Editing an antibody Fv against a winged helix-turn-helix protein

The target is a winged helix-turn-helix domain-containing protein from Neisseriaceae: MKFPPFTDNSQSGEILSILTAGGTLTHREAMQLGIMCFTARITEIRAAGYNVICHMETSKNKHGKPIKYGRYSLIKGGSHE

The starting Fv, with its heavy chain (HC) and light chain (LC) each numbered sequentially: VH: QVQLQQPGAELVKPGASVKMSCKASGYTFTYGDDTWVKQRPGQGLEWIGDIQPLINYINYNEKFKSKATLTVDTSSSTAYMQLRSLTSEDSAVYYCARQVLDLKILKRPANYWGQGTSVTVSS VL: DIVLTQSPVSLAVSLGQRATISCRASESGSRFVVNLMYWYQQKPGQAPKLLIYRAKRVASGIPARFSGSGSRTDFTLTIHPVEADDVATYYCQQKGPFVDTFGGGTKLEIK

Predicted starting complex, target first:
């Protein structure tokens, strides 16, 4: 594992702490945390060697129209099932 | 509100298997991991493993890899743990737990635990 | 693998005084950007209750008299002032990107 380009108190550190604890995040949820450049933060986390994956979801906006967005989670060590 | 519901007790014989459930409500089941924890009478907490229901991905404690099998049924919002080849050392309370970001309460994690399933292995 | 050693195993503290509980990791999680240290309170017959997350942050609904400190290998839970309701066993937990582990627990009693 390389030295990370960020600290645990940074926005990338905050995202990583949520994902490491077993949580997930979307871009909209990150904005609610004050993280405006979510994609750049995910890039930093991936560059530090963490396996962060994105799953596309669909929901509806307030007018009933479908929208697609990504939900991010961390693949931790261990076996797949 | 988020709840994790577990059966209260299981009485089983040595050598048998037991499968216990953890039914989640009040939260989108696939938005966080389900974690399993063992506690023997009068002893501390021991991490068994996590399962990510979104991708059916499992991270086991190596100590439990041959003892426990974690699964999920997303249609029923239920996580399961099966313990096999039961011995008296498996007599314990088994908890399921989830930790999620609670965006309504100052962006602090909300931590939810089931009531625990007490497994008694008797000869 | 990281082993968490809590000290003391038990302690007795007078009402209104300070209780200090230590959790030491056998190695630093500093090879990872985050190393999530959690503190839990557990009363008999109950599931654990989260007190502190990310070593220093107080969980929702937890009184300010609970605080956490430390970094790298040495972490501390402090209860000040101690109240009668604080009689319980306290556990530290380290969550990492690969494995989780718990400390052995510390039993707090009122002197």
């Amino acid at each position: 594992m390389k030295f990370p380009p960020f600290t645990d108190n940074s926005q990338s550190g905050e995202i990583l702490s949520i994902l490491t604890a077993g949580g997930t995040l979307t871009h909209r949820e990150a904005m609610q945390l004050g993280i405006m450049c979510f994609t750049a933060r995910i890039t930093e986390i991936r560059a530090a060697g963490y396996n962060v994956i994105c799953h596309m979801e669909t929901s509806k906006n307030k007018h009933g129209k479908p929208i697609k967005y990504g939900r991010y989670s961390l693949i931790k060590g261990g076996s797949h099932e | 509100q988020v709840q994790l519901q577990q059966p209260g007790a299981e009485l089983v014989k040595p050598g048998a298997s037991v499968k216990m459930s953890c039914k989640a409500s009040g939260y989108t089941f696939t938005y966080g991991d389900d974690t399993w924890v063992k506690q023997r009478p009068g002893q501390g907490l021991e991490w068994i493993g996590d399962i990510q229901p979104l991708i059916n991905y499992i991270n086991y404690n190596e100590k439990f890899k041959s003892k426990a099998t974690l699964t999920v049924d997303t249609s029923s919002s239920t996580a399961y743990m099966q313990l096999r080849s039961l011995t008296s050392e498996d007599s314990a309370v088994y908890y399921c737990a989830r930790q999620v970001l609670d965006l309504k309460i100052l962006k602090r994690p909300a931590n939810y635990w089931g009531q625990g399933t007490s497994v008694t292995v008797s000869s | 693998d990281i082993v968490l050693t809590q000290s003391p195993v038990s302690l007795a503290v007078s009402l209104g005084q300070r209780a200090t509980i230590s959790c030491r990791a056998s190695e630093s999680g500093s090879r990872f950007v985050v190393n999530l240290m959690y503190w839990y309170q557990q009363k008999p017959g109950q599931a654990p209750k989260l007190l502190i997350y990310r070593a220093k942050r107080v969980a929702s609904g937890i009184p300010a008299r609970f605080s956490g400190s430390g970094s790298r290998t040495d972490f501390t839970l402090t209860i000040h002032p101690v109240e009668a309701d604080d009689v319980a066993t306290y556990y530290c937990q380290q969550k990492g990107p690969f494995v989780d582990t718990f400390g052995g627990g510390t039993k707090l009693e009122i002197k």

All structures and binding outcomes described here come from computation, not from measurement.

Round 1. HC I55L, in CDR-H2, is predicted to diminish binding, so the starting Fv remains the working design. Isoleucine rests against target I53 and I75, whereas leucine meets I53 and H55. Hydrogen bonds from HC Q52 and LC P97 to the backbone of target L74 and G77, respectively, also disappear, suggesting that moving the side chain's branch point disturbs the wider fit.

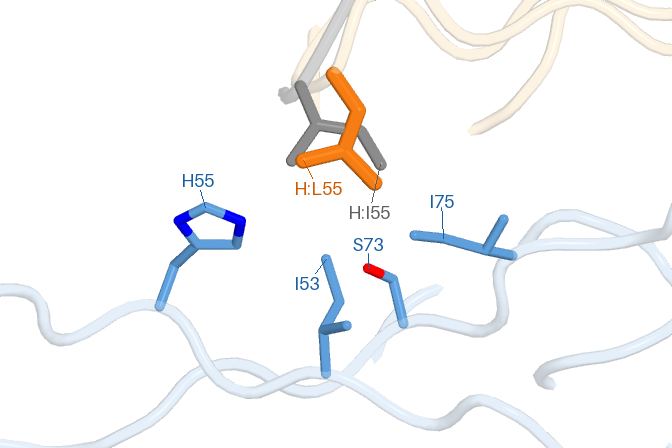
HC I55L beside target I53, H55, S73 and I75, with the old side chain gray, the new one orange and target residues blue. Each close-up shows one of several predicted models, with close polar atoms joined by dashes; only those that persist from model to model count as bonds in the text.

Round 2. HC I55F scores below the working design and is dropped. The ring leaves target I75 and spreads across I53, C54, H55 and S73, while new contacts form elsewhere, including HC Y57 against target I53. The broader contact does not pay, perhaps because this strand surface accommodates a bulky ring poorly.

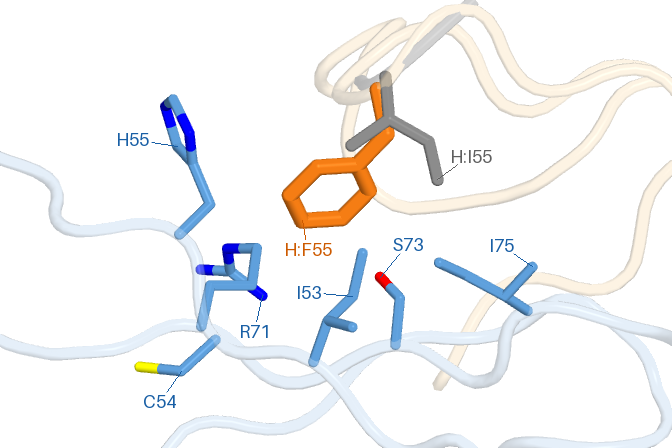
HC I55F among target I53, C54, H55, S73 and I75.

Round 3. HC L101F, in CDR-H3, leaves predicted binding about the same and is not kept. Both side chains touch target I18, but phenylalanine exchanges target L33 for A21 and G23. One nonpolar contact patch appears to substitute for another.

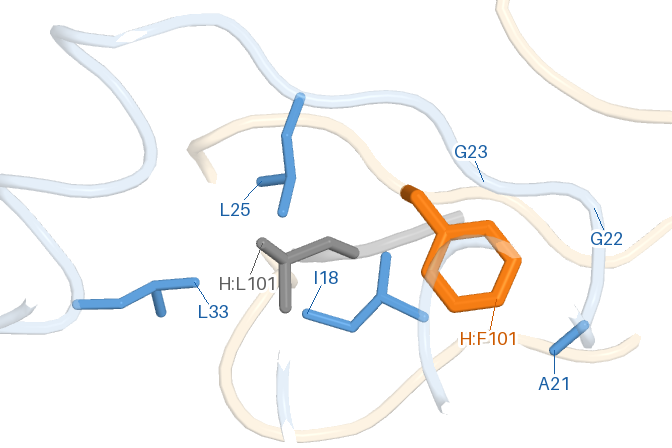
HC L101F near target I18, A21, G23 and L33.

Round 4. HC I55N is predicted to boost binding and enters the working design. Asparagine gives up target I75, stays against I53 and hydrogen-bonds to S73. HC Q52 also gains a bond to that serine, and LC D100 forms a salt bridge with target K76. A small amide can pair with the serine hydroxyl as isoleucine, leucine and phenylalanine cannot, which may explain its advantage.

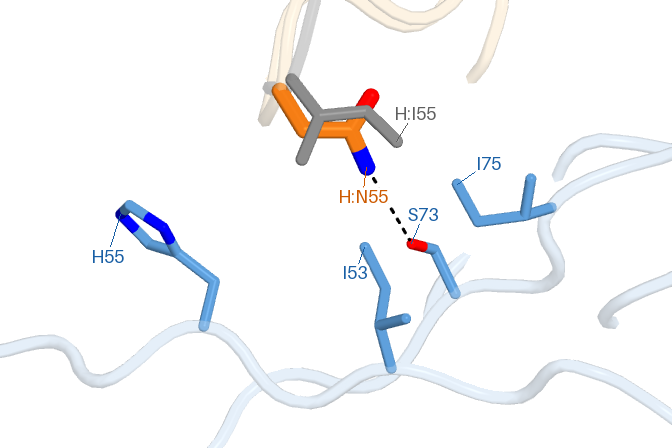
HC I55N with target I53, H55, S73 and I75.

Round 5. With LC K56Y, in CDR-L2, the Fv scores level with the working design, and lysine stays. Lysine has no lasting contact with the target, and tyrosine only grazes target N9. The position seems too peripheral for charge or ring to matter.

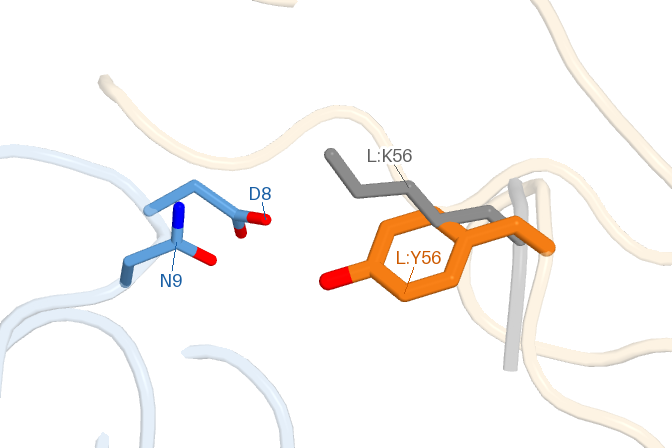
LC K56Y near target D8 and N9.

Round 6. LC P97W, in CDR-L3, makes little difference to predicted binding and is set aside. Tryptophan retains the contact with target Y50 and the backbone hydrogen bond with G77, and also reaches L74. HC Y31 gains a bond to target E57, but HC Q52 loses target S73 and HC N59 leaves target K76. These gains and losses may cancel.

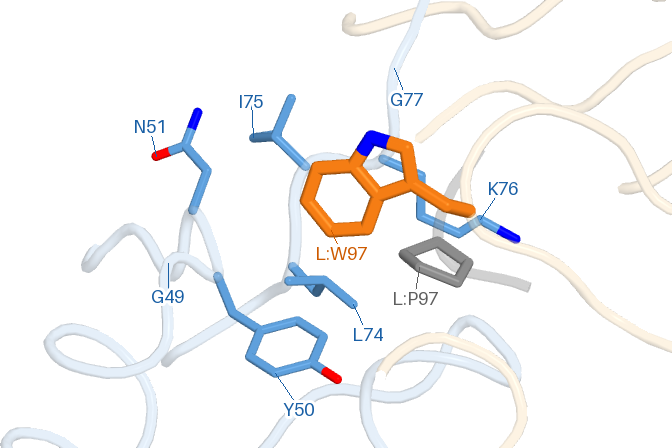
LC P97W beside target Y50, L74, K76 and G77.

Round 7. LC V33K, in CDR-L1, is predicted to bind about as well as the working design, which stands. Valine here only brushes target P4, F6, D8 and Y50. Lysine forms a hydrogen bond with target D8, but between backbones, so its charge gains no evident partner.

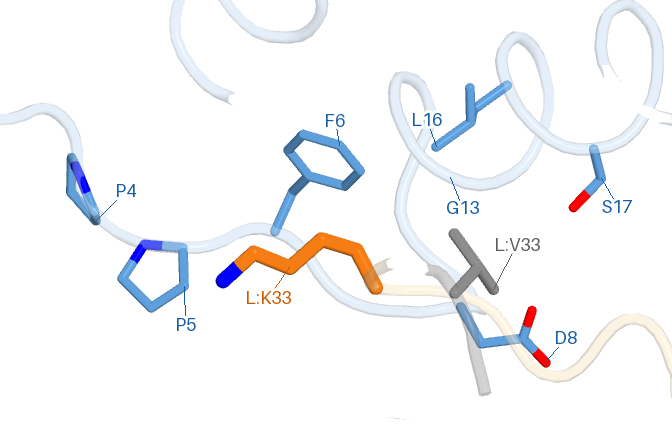
LC V33K near target P4, F6, D8 and L16.

Round 8. Predicted binding holds steady with HC L103S, in CDR-H3, and the edit is not retained. Leucine lies along the target helix at E29, Q32 and L33, contacts that the short serine loses. HC L106 now meets target Q32 and HC Y31 bonds to target E57, possibly compensating.

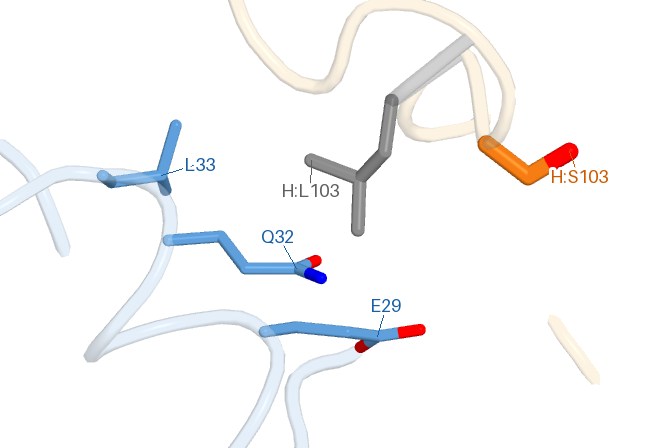
HC L103S facing target E29, Q32 and L33.

Round 9. HC Q52F and N59E, in CDR-H2, combined with HC L103H, are predicted to bind far worse and are discarded. Beforehand, HC Q52 hydrogen-bonds to target S73 and the L74 backbone, HC N59 touches target K76, and HC L103 covers target E29, Q32 and L33. The variant cannot be placed reliably, so its contacts are unknown. Replacing a bonding amide with a bulky ring is a plausible cause, but no single edit can be blamed.

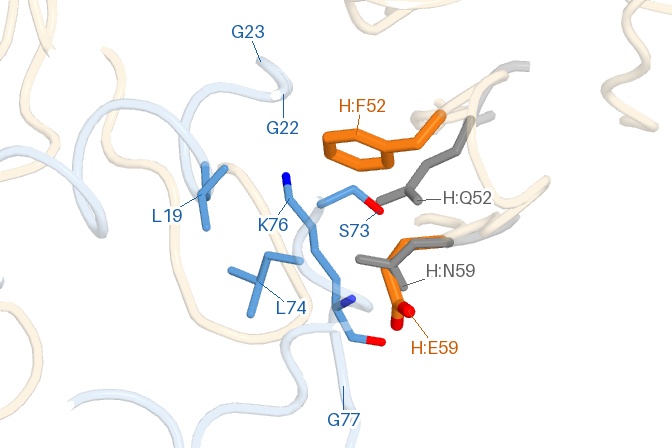
HC Q52F and N59E, laid onto the earlier design's pose, near target S73, L74, K76 and G77.

Round 10. LC R54K, in CDR-L2, scores on a par with the working design, so arginine remains. Lysine preserves the salt bridge to target E14 and the packing against S17, but loses the hydrogen bonds to S17 and the D8 backbone. Positive charge beside this helix may matter more than arginine's additional bonds.

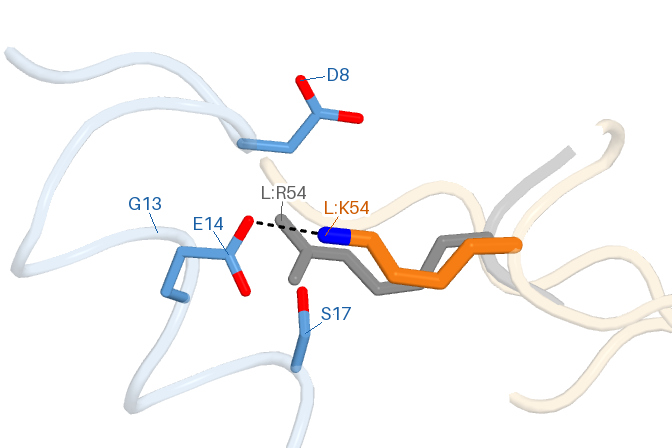
LC R54K with target D8, G13, E14 and S17.

Round 11. HC Y31H, in CDR-H1, scores above the working design and is carried forward. Both residues hydrogen-bond to target T24 through their backbone, and both bond to and lie against target R71. The smaller ring may fit more comfortably, but the unchanged contacts do not explain the gain.

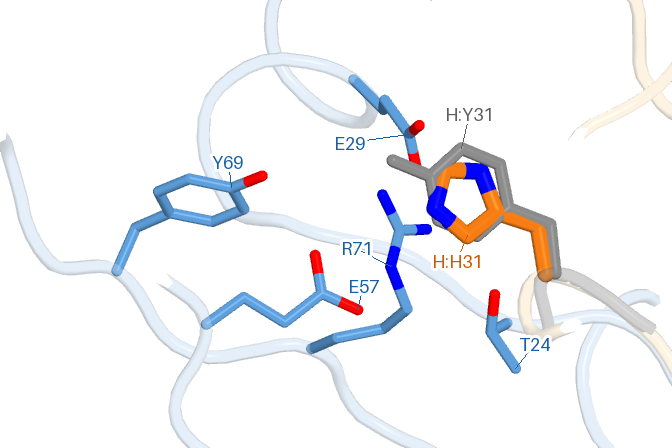
HC Y31H among target T24, E57, Y69 and R71.

Round 12. Together, HC Q52N and Y57N, in CDR-H2, and LC P97V are predicted to boost binding, and all are adopted. The shorter HC N52 loses the bonds to target S73 and L74. HC N57 stays against target I75 and adds a hydrogen bond to the K76 backbone. LC V97 keeps target Y50 and the G77 backbone bond, and also meets K76. Elsewhere, HC D33 replaces LC D100 in a salt bridge to target K76, HC H31 bonds to target E57, HC L54 reaches target T24, and HC K107 leaves target L33. Closer engagement of the K76 loop may underlie the gain, though the edits' shares cannot be separated.

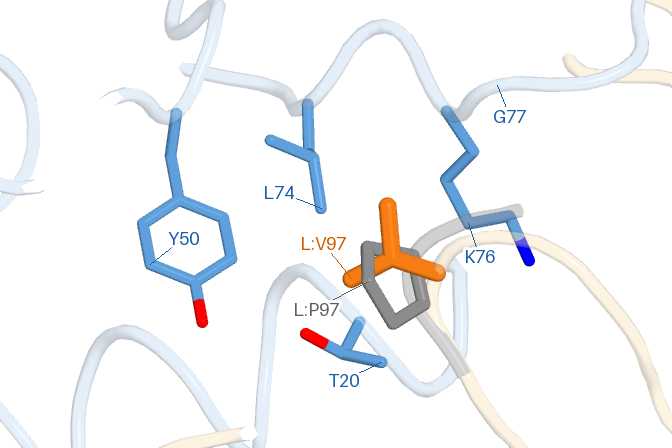
LC P97V beside target Y50, L74, K76 and G77.

Round 13. HC Q99L and L101Y, in CDR-H3, with LC V33G, leave predicted binding essentially unchanged, and none is kept. HC 99 only skims target A21 with either side chain. Tyrosine at HC 101 firms up what is by now a faint contact with target I18, while glycine removes the LC valine's packing against target P4, F6 and L16. The effects may be small or may offset each other.

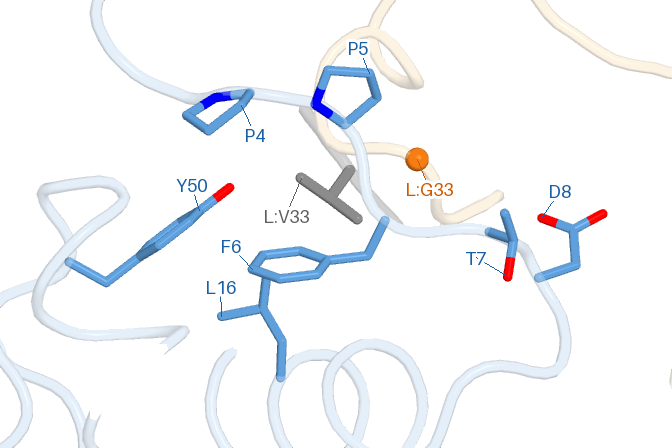
LC V33G near target P4, F6, D8 and L16.

Round 14. LC V33N scores about the same as the working design and is passed over. Asparagine trades the nonpolar contacts with target P4, F6 and L16 for a backbone hydrogen bond with D8. Lysine makes the same bond in round 7, so it does not appear to require a particular side chain.

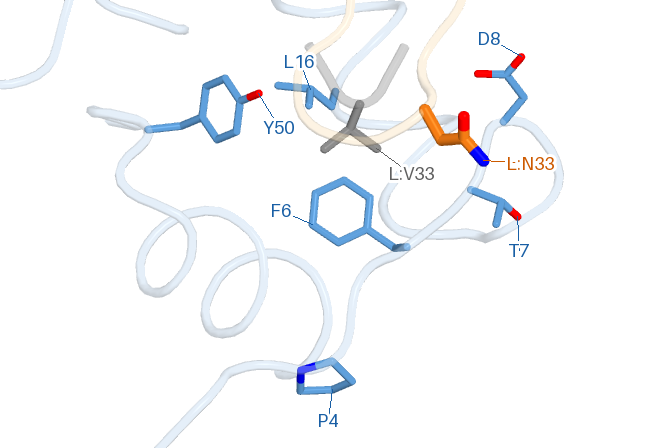
LC V33N with target P4, F6, D8 and L16.

Round 15. On its own, LC V33G neither boosts nor diminishes predicted binding appreciably, and valine stays. The packing against target P4, F6 and L16 gives way to glancing contacts with F3, P4, P5 and Y50. Since the whole side chain can go, it probably contributes little.

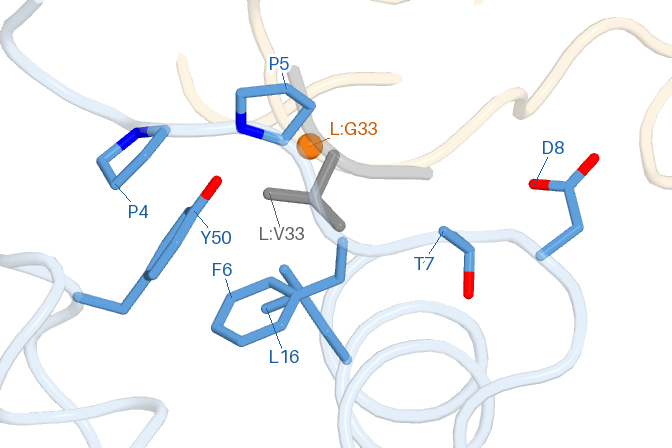
LC V33G beside target P4, P5, F6, L16 and Y50.

Round 16. HC G32S, in CDR-H1, is predicted to bind much as before and is not adopted. Glycine lightly touches the target loop from G22 to T24, and serine only G22. Neighbouring HC H31 gains a backbone-to-backbone bond with target T24 but loses its bond to E57, apparently an even exchange.

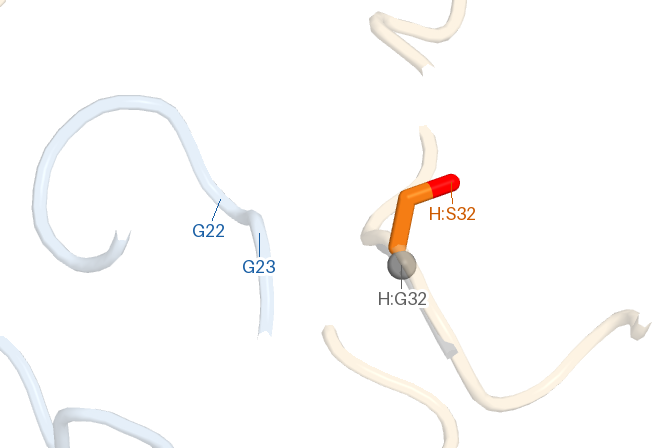
HC G32S next to target G22 and G23.

Round 17. LC K95I, in CDR-L3, scores level with the working design, which is retained. Contact shifts from target A21 to the adjacent T20 at the end of a helix. Lysine makes no salt bridge here, so its hydrocarbon portion may be doing a job that isoleucine does equally well.

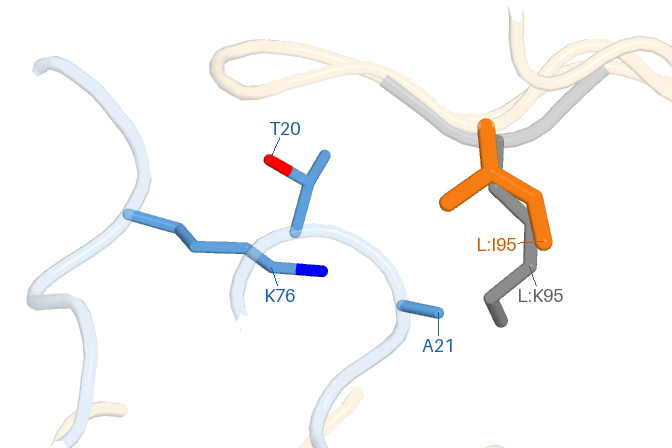
LC K95I near target T20, A21 and K76.

Round 18. HC G32S and D33A, in CDR-H1, with LC V33G, bring no clear change in predicted binding and are left out. Serine again makes only faint contact, and glycine again sheds valine's packing. HC A33 loses the salt bridge to target K76 but keeps the packing and backbone bond with G22. LC R54 also loses its bond to target S17. New contacts may compensate: LC V34 meets target F6, and the backbones of LC G96 and HC H31 bond to target K76 and T24, respectively.

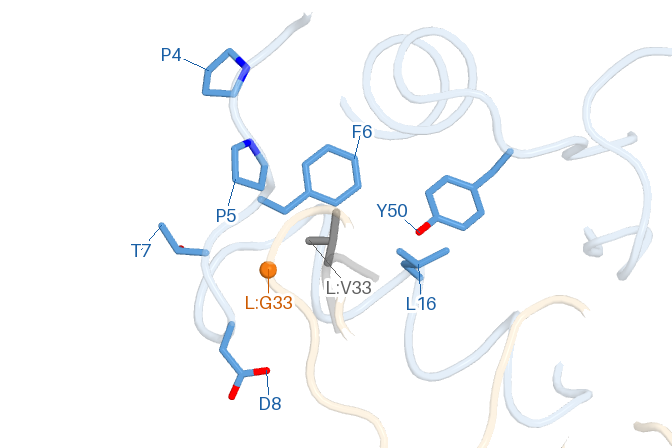
LC V33G among target P4, P5, F6, T7 and D8.

The best design is the one from round 12, which carries HC Y31H, Q52N, I55N and Y57N with LC P97V. It is predicted to bind far better than the starting Fv, and its interface is modelled with confidence.

Its sequence is: VH: QVQLQQPGAELVKPGASVKMSCKASGYTFTHGDDTWVKQRPGQGLEWIGDINPLNNNINYNEKFKSKATLTVDTSSSTAYMQLRSLTSEDSAVYYCARQVLDLKILKRPANYWGQGTSVTVSS VL: DIVLTQSPVSLAVSLGQRATISCRASESGSRFVVNLMYWYQQKPGQAPKLLIYRAKRVASGIPARFSGSGSRTDFTLTIHPVEADDVATYYCQQKGVFVDTFGGGTKLEIK

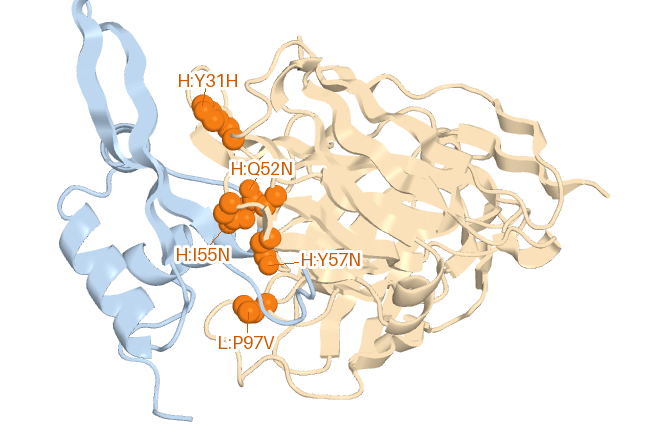
The final complex, with the target pale blue, the binder pale orange and side chains that differ from the start as orange spheres.

Against this target, the predictions favor compact polar side chains along the strands and the loop that follows them. The clearest cases are asparagine at HC 55, bonding to target S73 while resting on I53, and histidine at HC 31, beside target R71 and E57. Asparagines at HC 52 and 57 with valine at LC 97 are favored as a set.

Charge pairing and backbone bonds complete the modelled interface. Acidic HC D33 and D50 meet target K76, and basic LC R54 and R57 meet target E14, with lysine serving equally at LC 54. The backbone bonds from HC 33 to target G22 and from LC 97 to target G77 survive the side-chain changes tried at those positions. HC L54, LC V34 and LC L36 supply nonpolar packing, though no edit tests them.

The predictions disfavor leucine or phenylalanine at HC 55, and strongly disfavor HC Q52F, N59E and L103H together. They show little preference among the residues tried at HC 32 and 101 or LC 33, 56 and 95, or between leucine and serine at HC 103. Added nonpolar bulk alone earns no predicted gain, whereas a small side chain that reaches a hydrogen-bonding partner can.